The starting design was a 67-residue helical minibinder modelled against a DUF3052 family protein from an Acidimicrobiia bacterium. All structures and outcomes described here were computed, and statements about binding reflect predicted interface quality without experimental support.

Target sequence: MVGYSPRPVPCQEPTRNRIGSRSGWRSIGRAYRAAWAPFDGYGDSMDLTRRLGIRPGGRFAFSDPPVRFRDDLGPLPESAVELSLGDDDLSCIVLFVKTRSDLSTALGPAVRVLAADGALWIAWPKQLSGYATDVSAEVVQAAGLKHGLLDTRRLSLNDGWTATRFIVRLDDREAWSKRSFDE

Starting binder sequence: MSLRDLMLIVIRYLDPGEAIKVLDAIERGDYREAYRLVAEYKRNDPENARYYNKVLAAAQEFIERQQ

Modelled complex:
Amino acid sequence: MVGYSPRPVPCQEPTRNRIGSRSGWRSIGRAYRAAWAPFDGYGDSMDLTRRLGIRPGGRFAFSDPPVRFRDDLGPLPESAVELSLGDDDLSCIVLFVKTRSDLSTALGPAVRVLAADGALWIAWPKQLSGYATDVSAEVVQAAGLKHGLLDTRRLSLNDGWTATRFIVRLDDREAWSKRSFDE
Amino acid sequence: MSLRDLMLIVIRYLDPGEAIKVLDAIERGDYREAYRLVAEYKRNDPENARYYNKVLAAAQEFIERQQ
Repeated sequence: MVGYSPRPVPCQEPTRNRIGSRSGWRSIGRAYRAAWAPFDGYGDSMDLTRRLGIRPGGRFAFSDPPVRFRDDLGPLPESAVELSLGDDDLSCIVLFVKTRSDLSTALGPAVRVLAADGALWIAWPKQLSGYATDVSAEVVQAAGLKHGLLDTRRLSLNDGWTATRFIVRLDDREAWSKRSFDE
Repeated sequence: MSLRDLMLIVIRYLDPGEAIKVLDAIERGDYREAYRLVAEYKRNDPENARYYNKVLAAAQEFIERQQ
């Protein structure tokens, strides 16, 4: 998950020589902490909300979730709000797809509303789920990369579904935040 | 491998809550603590061992450079 800093030195005004001594790694750490500080504890919550990165105050959406998926999430973090792909600047999106056609249709719209520091999960049925699917990990990876995202890790959401997490490459995040859309 | 590369590997392969603690250790130069944390996460989540292993290998490089 190649990270991206929206500014060379987010903790300070744009500067010149002194910013150079504050290498890119320090700004990476600060930006990450700003986005994820409420999750700074590796707590007893191994629930899906923490694993998916649904953070306090977070704006998240699910596309076509299984009926019981929300039951499996557990309690939402403080002030987190479930929205839809009609909303923008989403920090966590989970796309549930059963076919390559579903994936092809759903992915573009989701990418357009993904926040620069957000996570996009593409979820598909496990082999033993009983669902017929032409989606695989390789198909999912290729689709995310084609849309300019970076694949990171996989997560078993439950007995029937697995998902791959995608993020915006760190070097792309400033441009991502300023994207102009023909909408 | 640069320190920036190590931090990007951490962000890529760890959950956000895990990554925050590991990045804090890295920022203060405590690569052994970063390694220890990730090893603990791996023990608690062996299904995802391949991702933790990538972070462990990267942290080990930095530990070895300190010697």

The binder's first two helices lay against a hydrophobic surface of the target. Binder L3 and M7 rested on target W25, L8 on target I28 and L170, and I11, P16, A19, I20 and L23 around target Y32 and W36. The backbone of binder residues 12 to 14 hydrogen-bonded to R153 and R165 in the target's strands. Acidic binder residues paired with target arginines: D15 and D45 with R51 and R153, E18 with R153, and D24 and E27 with R33. Binder R4 and R12 formed salt bridges with target D171 and D151, respectively.

Each mutant was built from and compared with the incumbent, the best design up to that point. All substitutions were in the binder.

## Mutant 1: L8A, D15K, Y51R

Predicted binding after L8A, D15K and Y51R was much weaker, and the starting design remained the incumbent. The mutant could not be placed reliably on the target. L8A shortened a helix 1 side chain that had contacted target I28 and L170. D15K reversed a loop charge paired with target R51 and R153, and Y51R put another cation in helix 4, beside target R153. Lost packing and electrostatic repulsion were both plausible causes.

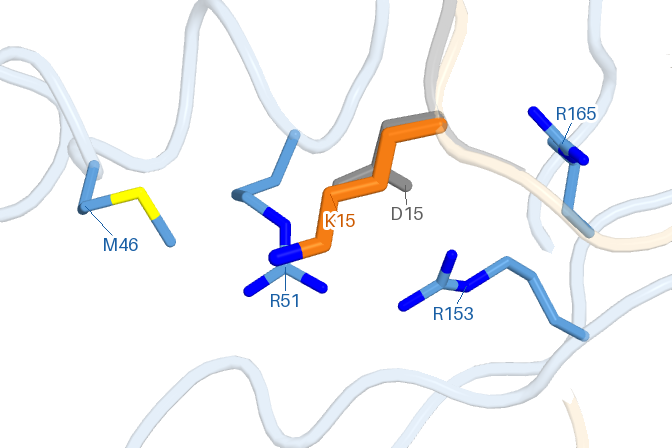
D15K near target R51, R153 and R165, with the mutant laid onto the earlier pose; the old side chain is gray, the new one orange and target residues blue. Each close-up shows one of several predicted models, with close polar atoms joined by dashes; some don't hold up in repeat predictions, and the text doesn't count them.

## Mutant 2: L8F

In the L8F mutant, the binder's predicted hold on the target was much stronger, and it became the incumbent. The phenylalanine kept leucine's contact with target I28 but not that with L170. Elsewhere, binder Y13 gained packing against target T152, while E47 formed a salt bridge with target R154 and N48 a hydrogen bond to its backbone. The salt bridges of binder R4 and R12 were lost. The larger ring may have seated the binder more favorably against the target's strands.

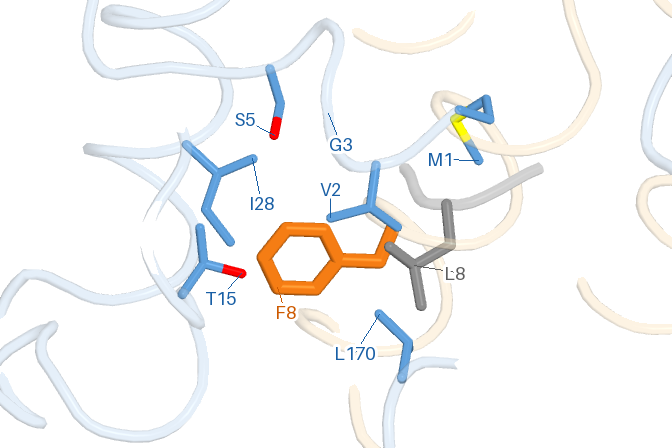
L8F with target residues including I28 and L170.

## Mutant 3: Y13R, E47R

With Y13R and E47R, binding was predicted to be much poorer. At the end of helix 1, R13 retained the backbone hydrogen bond to target R153 but replaced tyrosine's packing on target T152 with a backbone-directed hydrogen bond. The loop residue R47 lost the salt bridge to target R154 and found no stable partner. The binder shifted, and its N48 left target R153 and R154. Added positive charge probably suited this arginine-rich strand poorly.

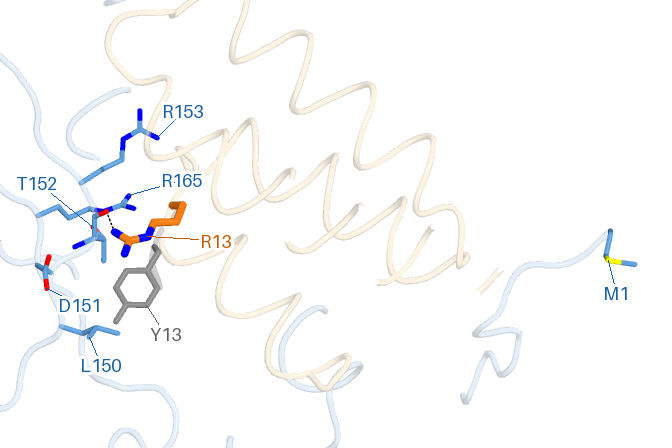
Y13R beside target D151, T152, R153 and R165.

## Mutant 4: Y13L, L14M

Following Y13L and L14M, the target was predicted to be bound far less well than by the incumbent. Like tyrosine, L13 lay against target T152 and hydrogen-bonded through its backbone to target R153. In the adjoining loop, M14 only grazed target R153 and R165, as leucine had. These essentially unchanged contacts did not explain the loss.

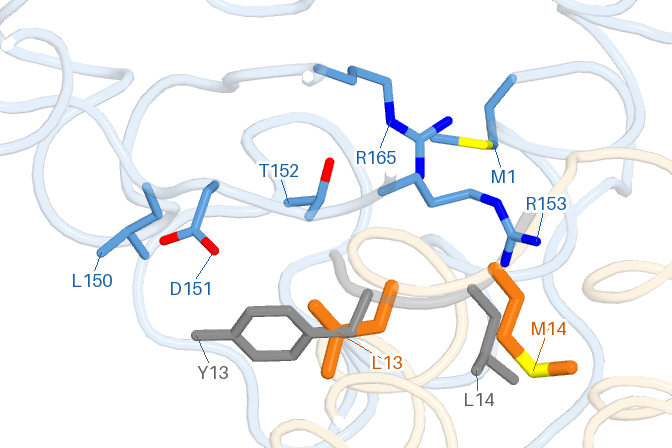
Y13L and L14M near target T152, R153 and R165.

## Mutant 5: I11G, Y13R

After I11G and Y13R, the binder showed a large loss in predicted affinity relative to the incumbent. Glycine removed most of the packing between helix 1 and target Y32, and its flexibility may also have destabilized the helix. R13 still touched target T152 but lacked the backbone hydrogen bond to target R153. Binder R12 also came close to the like-charged target R173. The contributions of the two substitutions could not be separated.

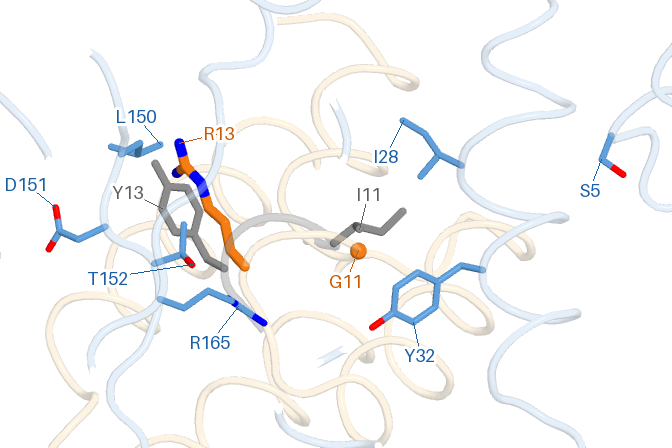
Y13R and I11G with target I28, Y32, T152 and R165.

## Mutant 6: R4E, D24E

Predicted binding after R4E and D24E was stronger, and both were carried forward with L8F. Near the start of helix 1, R4 had packed only against target I28. E4 kept that contact, added packing on target G24 and W25, and hydrogen-bonded to the backbone of both, as a carboxylate can with exposed amide groups. Binder M7 also reached target I28. In helix 2, E24 lost aspartate's salt bridge with target R33, so position 4 seemed the likelier source of the gain.

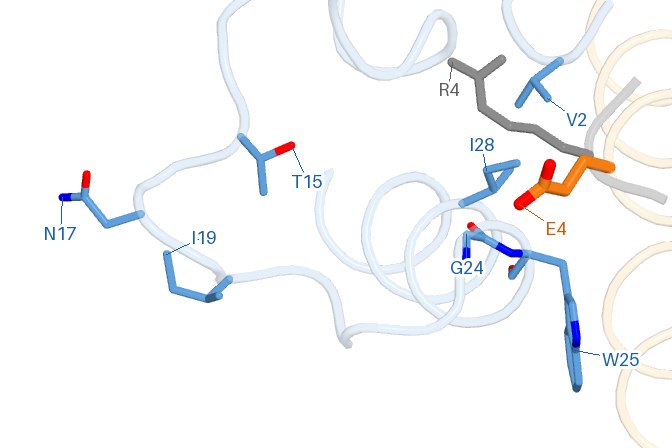
R4E beside target G24, W25 and I28.

## Mutant 7: R12L, Y51L

In the mutant carrying R12L and Y51L, the modelled hold on the target was much weaker. L12 kept the contact with target I167 and added one with L170, but the backbone hydrogen bond to target R165 disappeared. L51 remained against target T152 and R153 while losing tyrosine's packing and hydrogen bond with target D151. The added hydrophobic contact apparently did not compensate for the lost polar interactions.

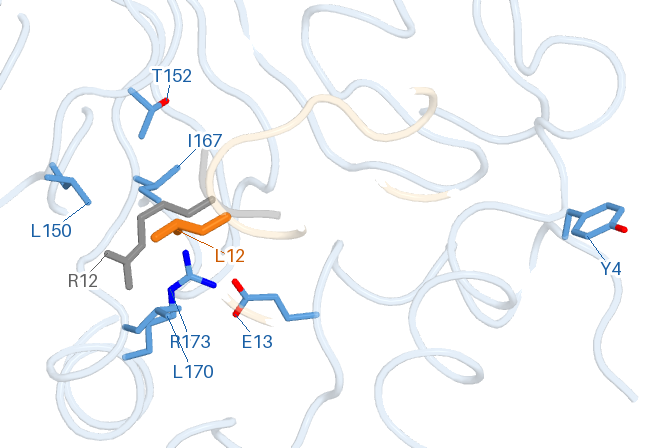
R12L among target L150, T152, I167 and L170.

## Mutant 8: F8I, D15E

With F8I and D15E, binding was expected to be comparable, and the incumbent was retained. I8 lost the ring's contact with target I28 and made no other lasting one. The longer E15 preserved the salt bridge to target R51 and also paired with and packed against target R153. A gain in the loop may have offset a loss in helix 1, although both substitutions could have been nearly neutral.

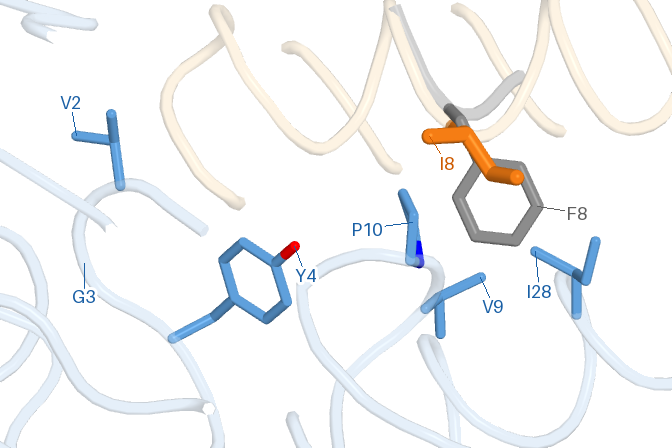
F8I with target residues including V9, P10 and I28.

## Mutant 9: Y51H

Following Y51H, the target was predicted to be bound less well than by the incumbent. Histidine still packed against target D151 and T152, but it exchanged the hydrogen bond to D151 for one to the T152 backbone and no longer touched target R153. Binder D15 gained packing on that arginine. In this pose, the smaller ring appeared to fit the target strand less well than tyrosine.

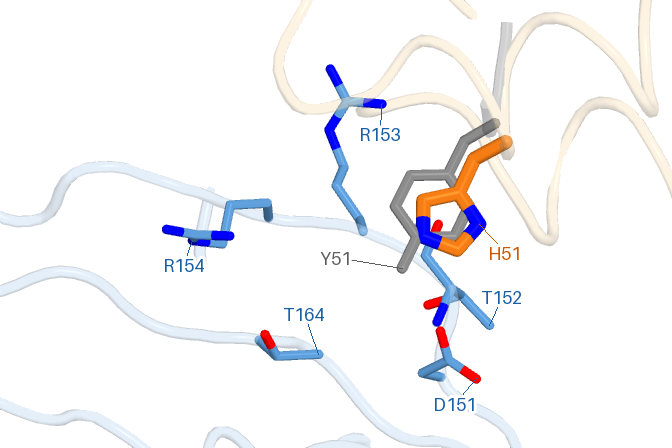
Y51H beside target D151, T152 and R153.

## Mutant 10: D15S, E27Q

After D15S and E27Q, the binder showed a loss in computed affinity. S15 gave up the salt bridge to target R51 and only brushed target Y32 and R153. In helix 2, Q27 replaced the salt bridge to target R33 with a hydrogen bond, kept its packing on target W25, and added contacts with target G29 and the R26 backbone. Binder I20 and E24 also packed against target R33. These neutral contacts seemed a poor exchange for two charge pairs.

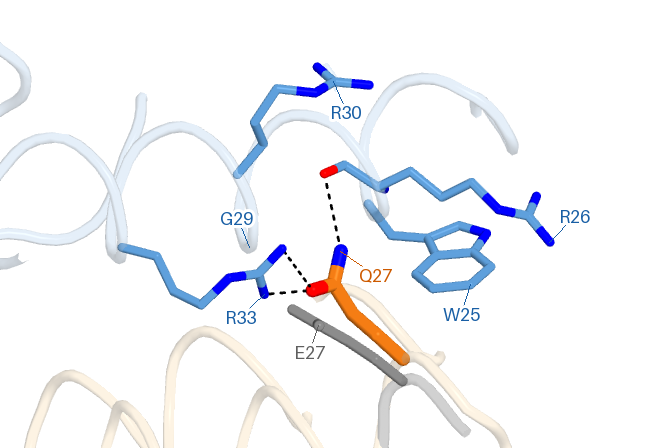
E27Q with target W25, R26, G29 and R33.

## Mutant 11: I11T, E27R, E47Y

Predicted binding after I11T, E27R and E47Y was weaker. The smaller, polar T11 lost contact with target Y32. R27 left target W25 and R33, and Y47 scarcely reached target R154, so two salt bridges were lost. The binder moved, with its P16 leaving target W36 for F39 and R51, and its L3 and E4 coming off target W25. The loss of hydrophobic and ionic anchors together may have allowed this displacement.

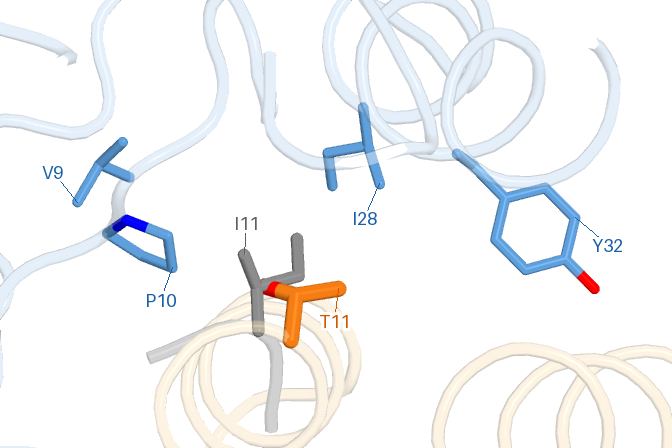
I11T near target I28 and Y32.

## Mutant 12: Y13L, D15F

In the mutant with Y13L and D15F, the predicted hold on the target was much weaker. L13 again preserved tyrosine's contacts with target T152 and R153. F15 traded the salt bridge to target R51 for packing against target R51, R153 and L155, and binder Y52 also met target R153. An aromatic ring may be a poor replacement for an acid among these arginines, but Y13L had already accompanied a large loss in mutant 4 and could have been responsible.

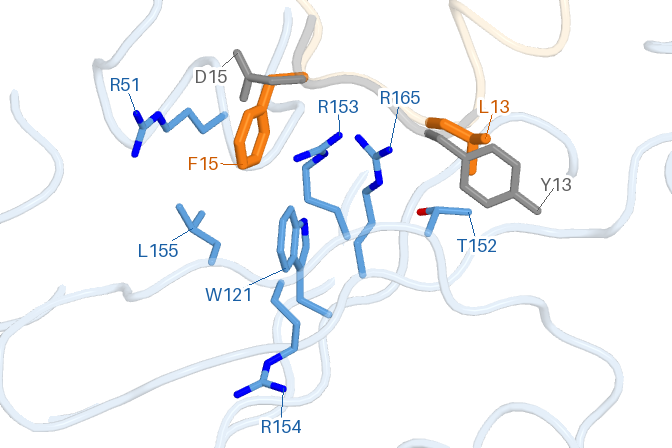
D15F and Y13L with target R51, T152, R153 and L155.

## Mutant 13: R12K, E24K, E27W

With R12K, E24K and E27W, binding was predicted to be far poorer. No dependable model of the complex was obtained. R12 had contacted target R165 and I167, and lysine conserved its charge. The helix 2 changes were more drastic: E24K put a cation near target R33, and E27W replaced that arginine's salt-bridge partner with a bulky ring. Loss of charge complementarity there was a plausible cause.

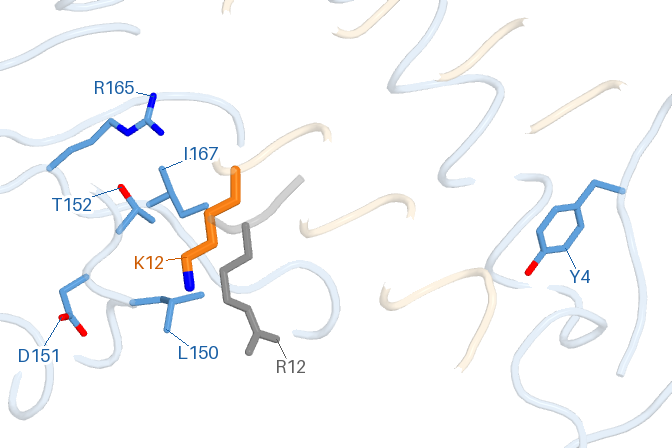
R12K near target D151, T152, R165 and I167.

## Mutant 14: E24D

Following E24D, the target was predicted to be bound about as well as by the incumbent, and E24 was kept. Aspartate restored the salt bridge with target R33, which glutamate had only skimmed, without an evident benefit. Because this reversion left R4E in place, it indicated that R4E accounted for the improvement in mutant 6.

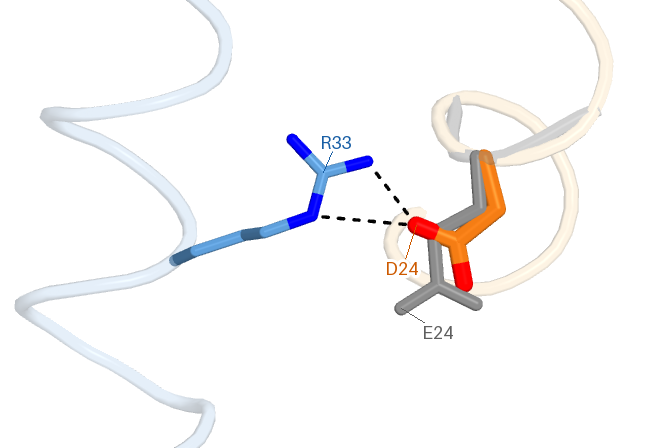
E24D beside target R33.

## Mutant 15: L3Y, R12A, Y51E

After L3Y, R12A and Y51E, the binder showed a gain in predicted affinity, and all three entered the incumbent. Y3 lost leucine's contact with target W25, and E51 gave up the hydrogen bond to target D151, retaining only marginal contact with T152 and R153. A12 no longer packed on target I167, but its backbone hydrogen-bonded to target T152 as well as R165.

The pose changed. Binder E4 and F8 left target I28, M7 left target W25, and F8 settled against target L150, I167 and R169. The small alanine may have freed room for the ring, which leucine in mutant 7 might not have done. The more negative net charge may also have helped, but no substitution was tested alone.

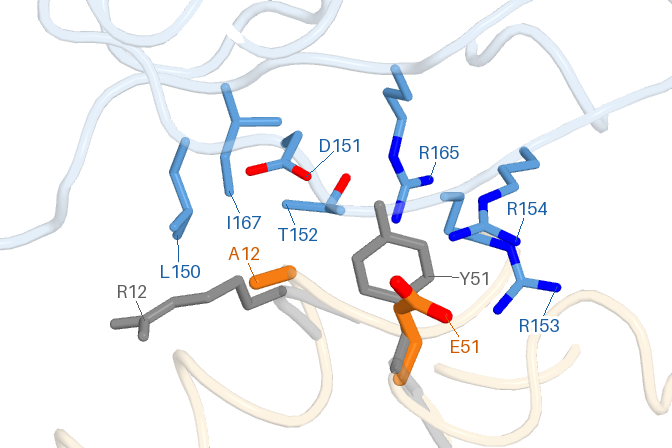
R12A and Y51E with target D151, T152, R153, R165 and I167.

## Mutant 16: P16E

Predicted binding after P16E was weaker. At the start of helix 2, proline had packed against target W36 and R51. Glutamate kept W36 and touched target Y32 and G53, but lost R51 and formed no salt bridge. Binder D15 also lost its pairing with target R153, and I20 its contact with target Y42. Proline's rigid, nonpolar ring probably suited the aromatic surface and helped to position the neighboring residues.

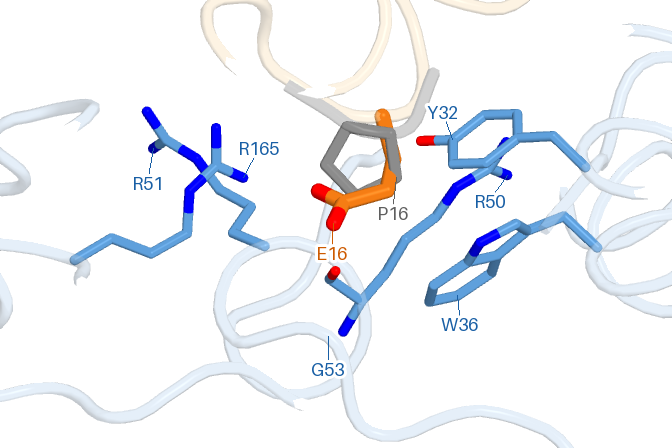
P16E among target Y32, W36, R51 and G53.

## Mutant 17: E4A, N48E

In the mutant bearing E4A and N48E, the computed hold on the target was much weaker. E4 had by then been only lightly touching target I28 and L170, and A4 packed against target W25. The loop residue E48 stayed on target R153 but lost asparagine's hydrogen bond to the target R154 backbone, possibly because a carboxylate cannot donate one as an amide can. In helix 2, I20 lost target Y32 and Y42, and E24 lost the salt bridge it had formed with target R33 in the incumbent. Either substitution could have caused these wider changes.

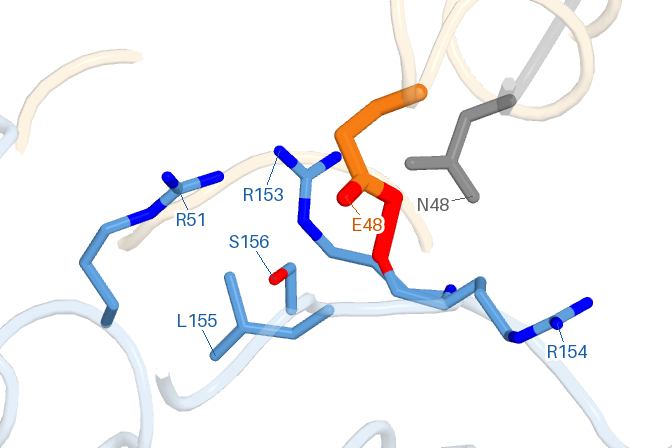
N48E near target R153, R154 and L155.

## Mutant 18: A12R, E24D

With A12R and E24D, binding was expected to be poorer. R12 kept both backbone hydrogen bonds, packed against target L150, T152 and I167, and formed a salt bridge and hydrogen bond with target D151. However, binder F8 lost target R169 and D15 lost its salt bridge to target R153. D24 remained paired with target R33 but no longer packed against it. Since E24D had been neutral in the earlier pose, the arginine was the likelier cause, perhaps by crowding F8.

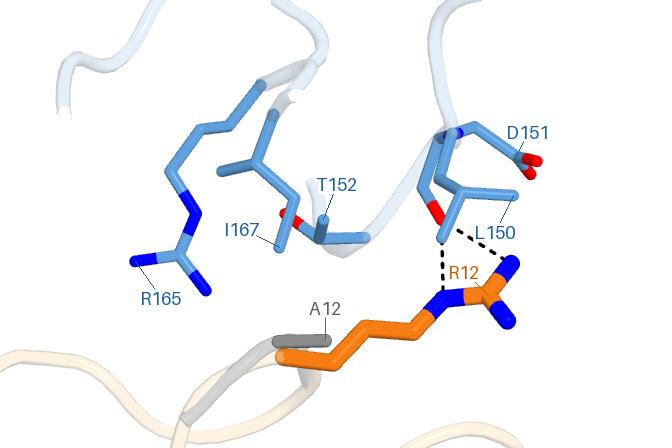
A12R with target L150, D151, T152, R165 and I167.

## Final design and target preferences

The best design was mutant 15, which carried L3Y, R4E, L8F, R12A, D24E and Y51E. Its interface was modelled with confidence, and its predicted binding was far stronger than that of the starting design.

Final binder sequence: MSYEDLMFIVIAYLDPGEAIKVLEAIERGDYREAYRLVAEYKRNDPENAREYNKVLAAAQEFIERQQ

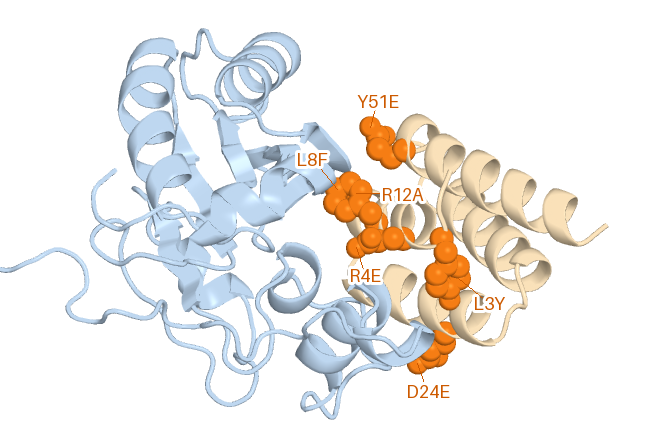
The final complex, with the target in pale blue, the binder in pale orange and side chains that differ from the start as orange spheres.

The predictions favored a hydrophobic face, with binder M7, I11, P16, A19, I20 and L23 covering the target surface around I28, Y32 and W36. Phenylalanine was preferred to leucine at binder position 8, where it finally lay against target L150, I167, R169 and L170. Proline was preferred to glutamate at position 16.

Along the target's strands, the models favored backbone hydrogen bonds from binder residues 12 to 14 to target T152, R153 and R165, with a small side chain at 12 in the final pose. Tyrosine at 13 and asparagine at 48 appeared worth keeping, although neither was replaced alone. Acids at binder positions 15, 18 and 45 complemented target R51 and R153, and those at 24 and 27 complemented target R33. Glutamate was favored over arginine at position 4, while the preference at 51 seemed to depend on the pose and accompanying substitutions.

The predictions argued against shrinking I11, removing the acids at 15 and 27, or adding cations to this arginine-rich interface: every mutant that introduced lysine or arginine fared worse, although each carried more than one substitution. Additional contacts at one position were not favored when they came at the expense of backbone hydrogen bonds or neighboring charge pairs.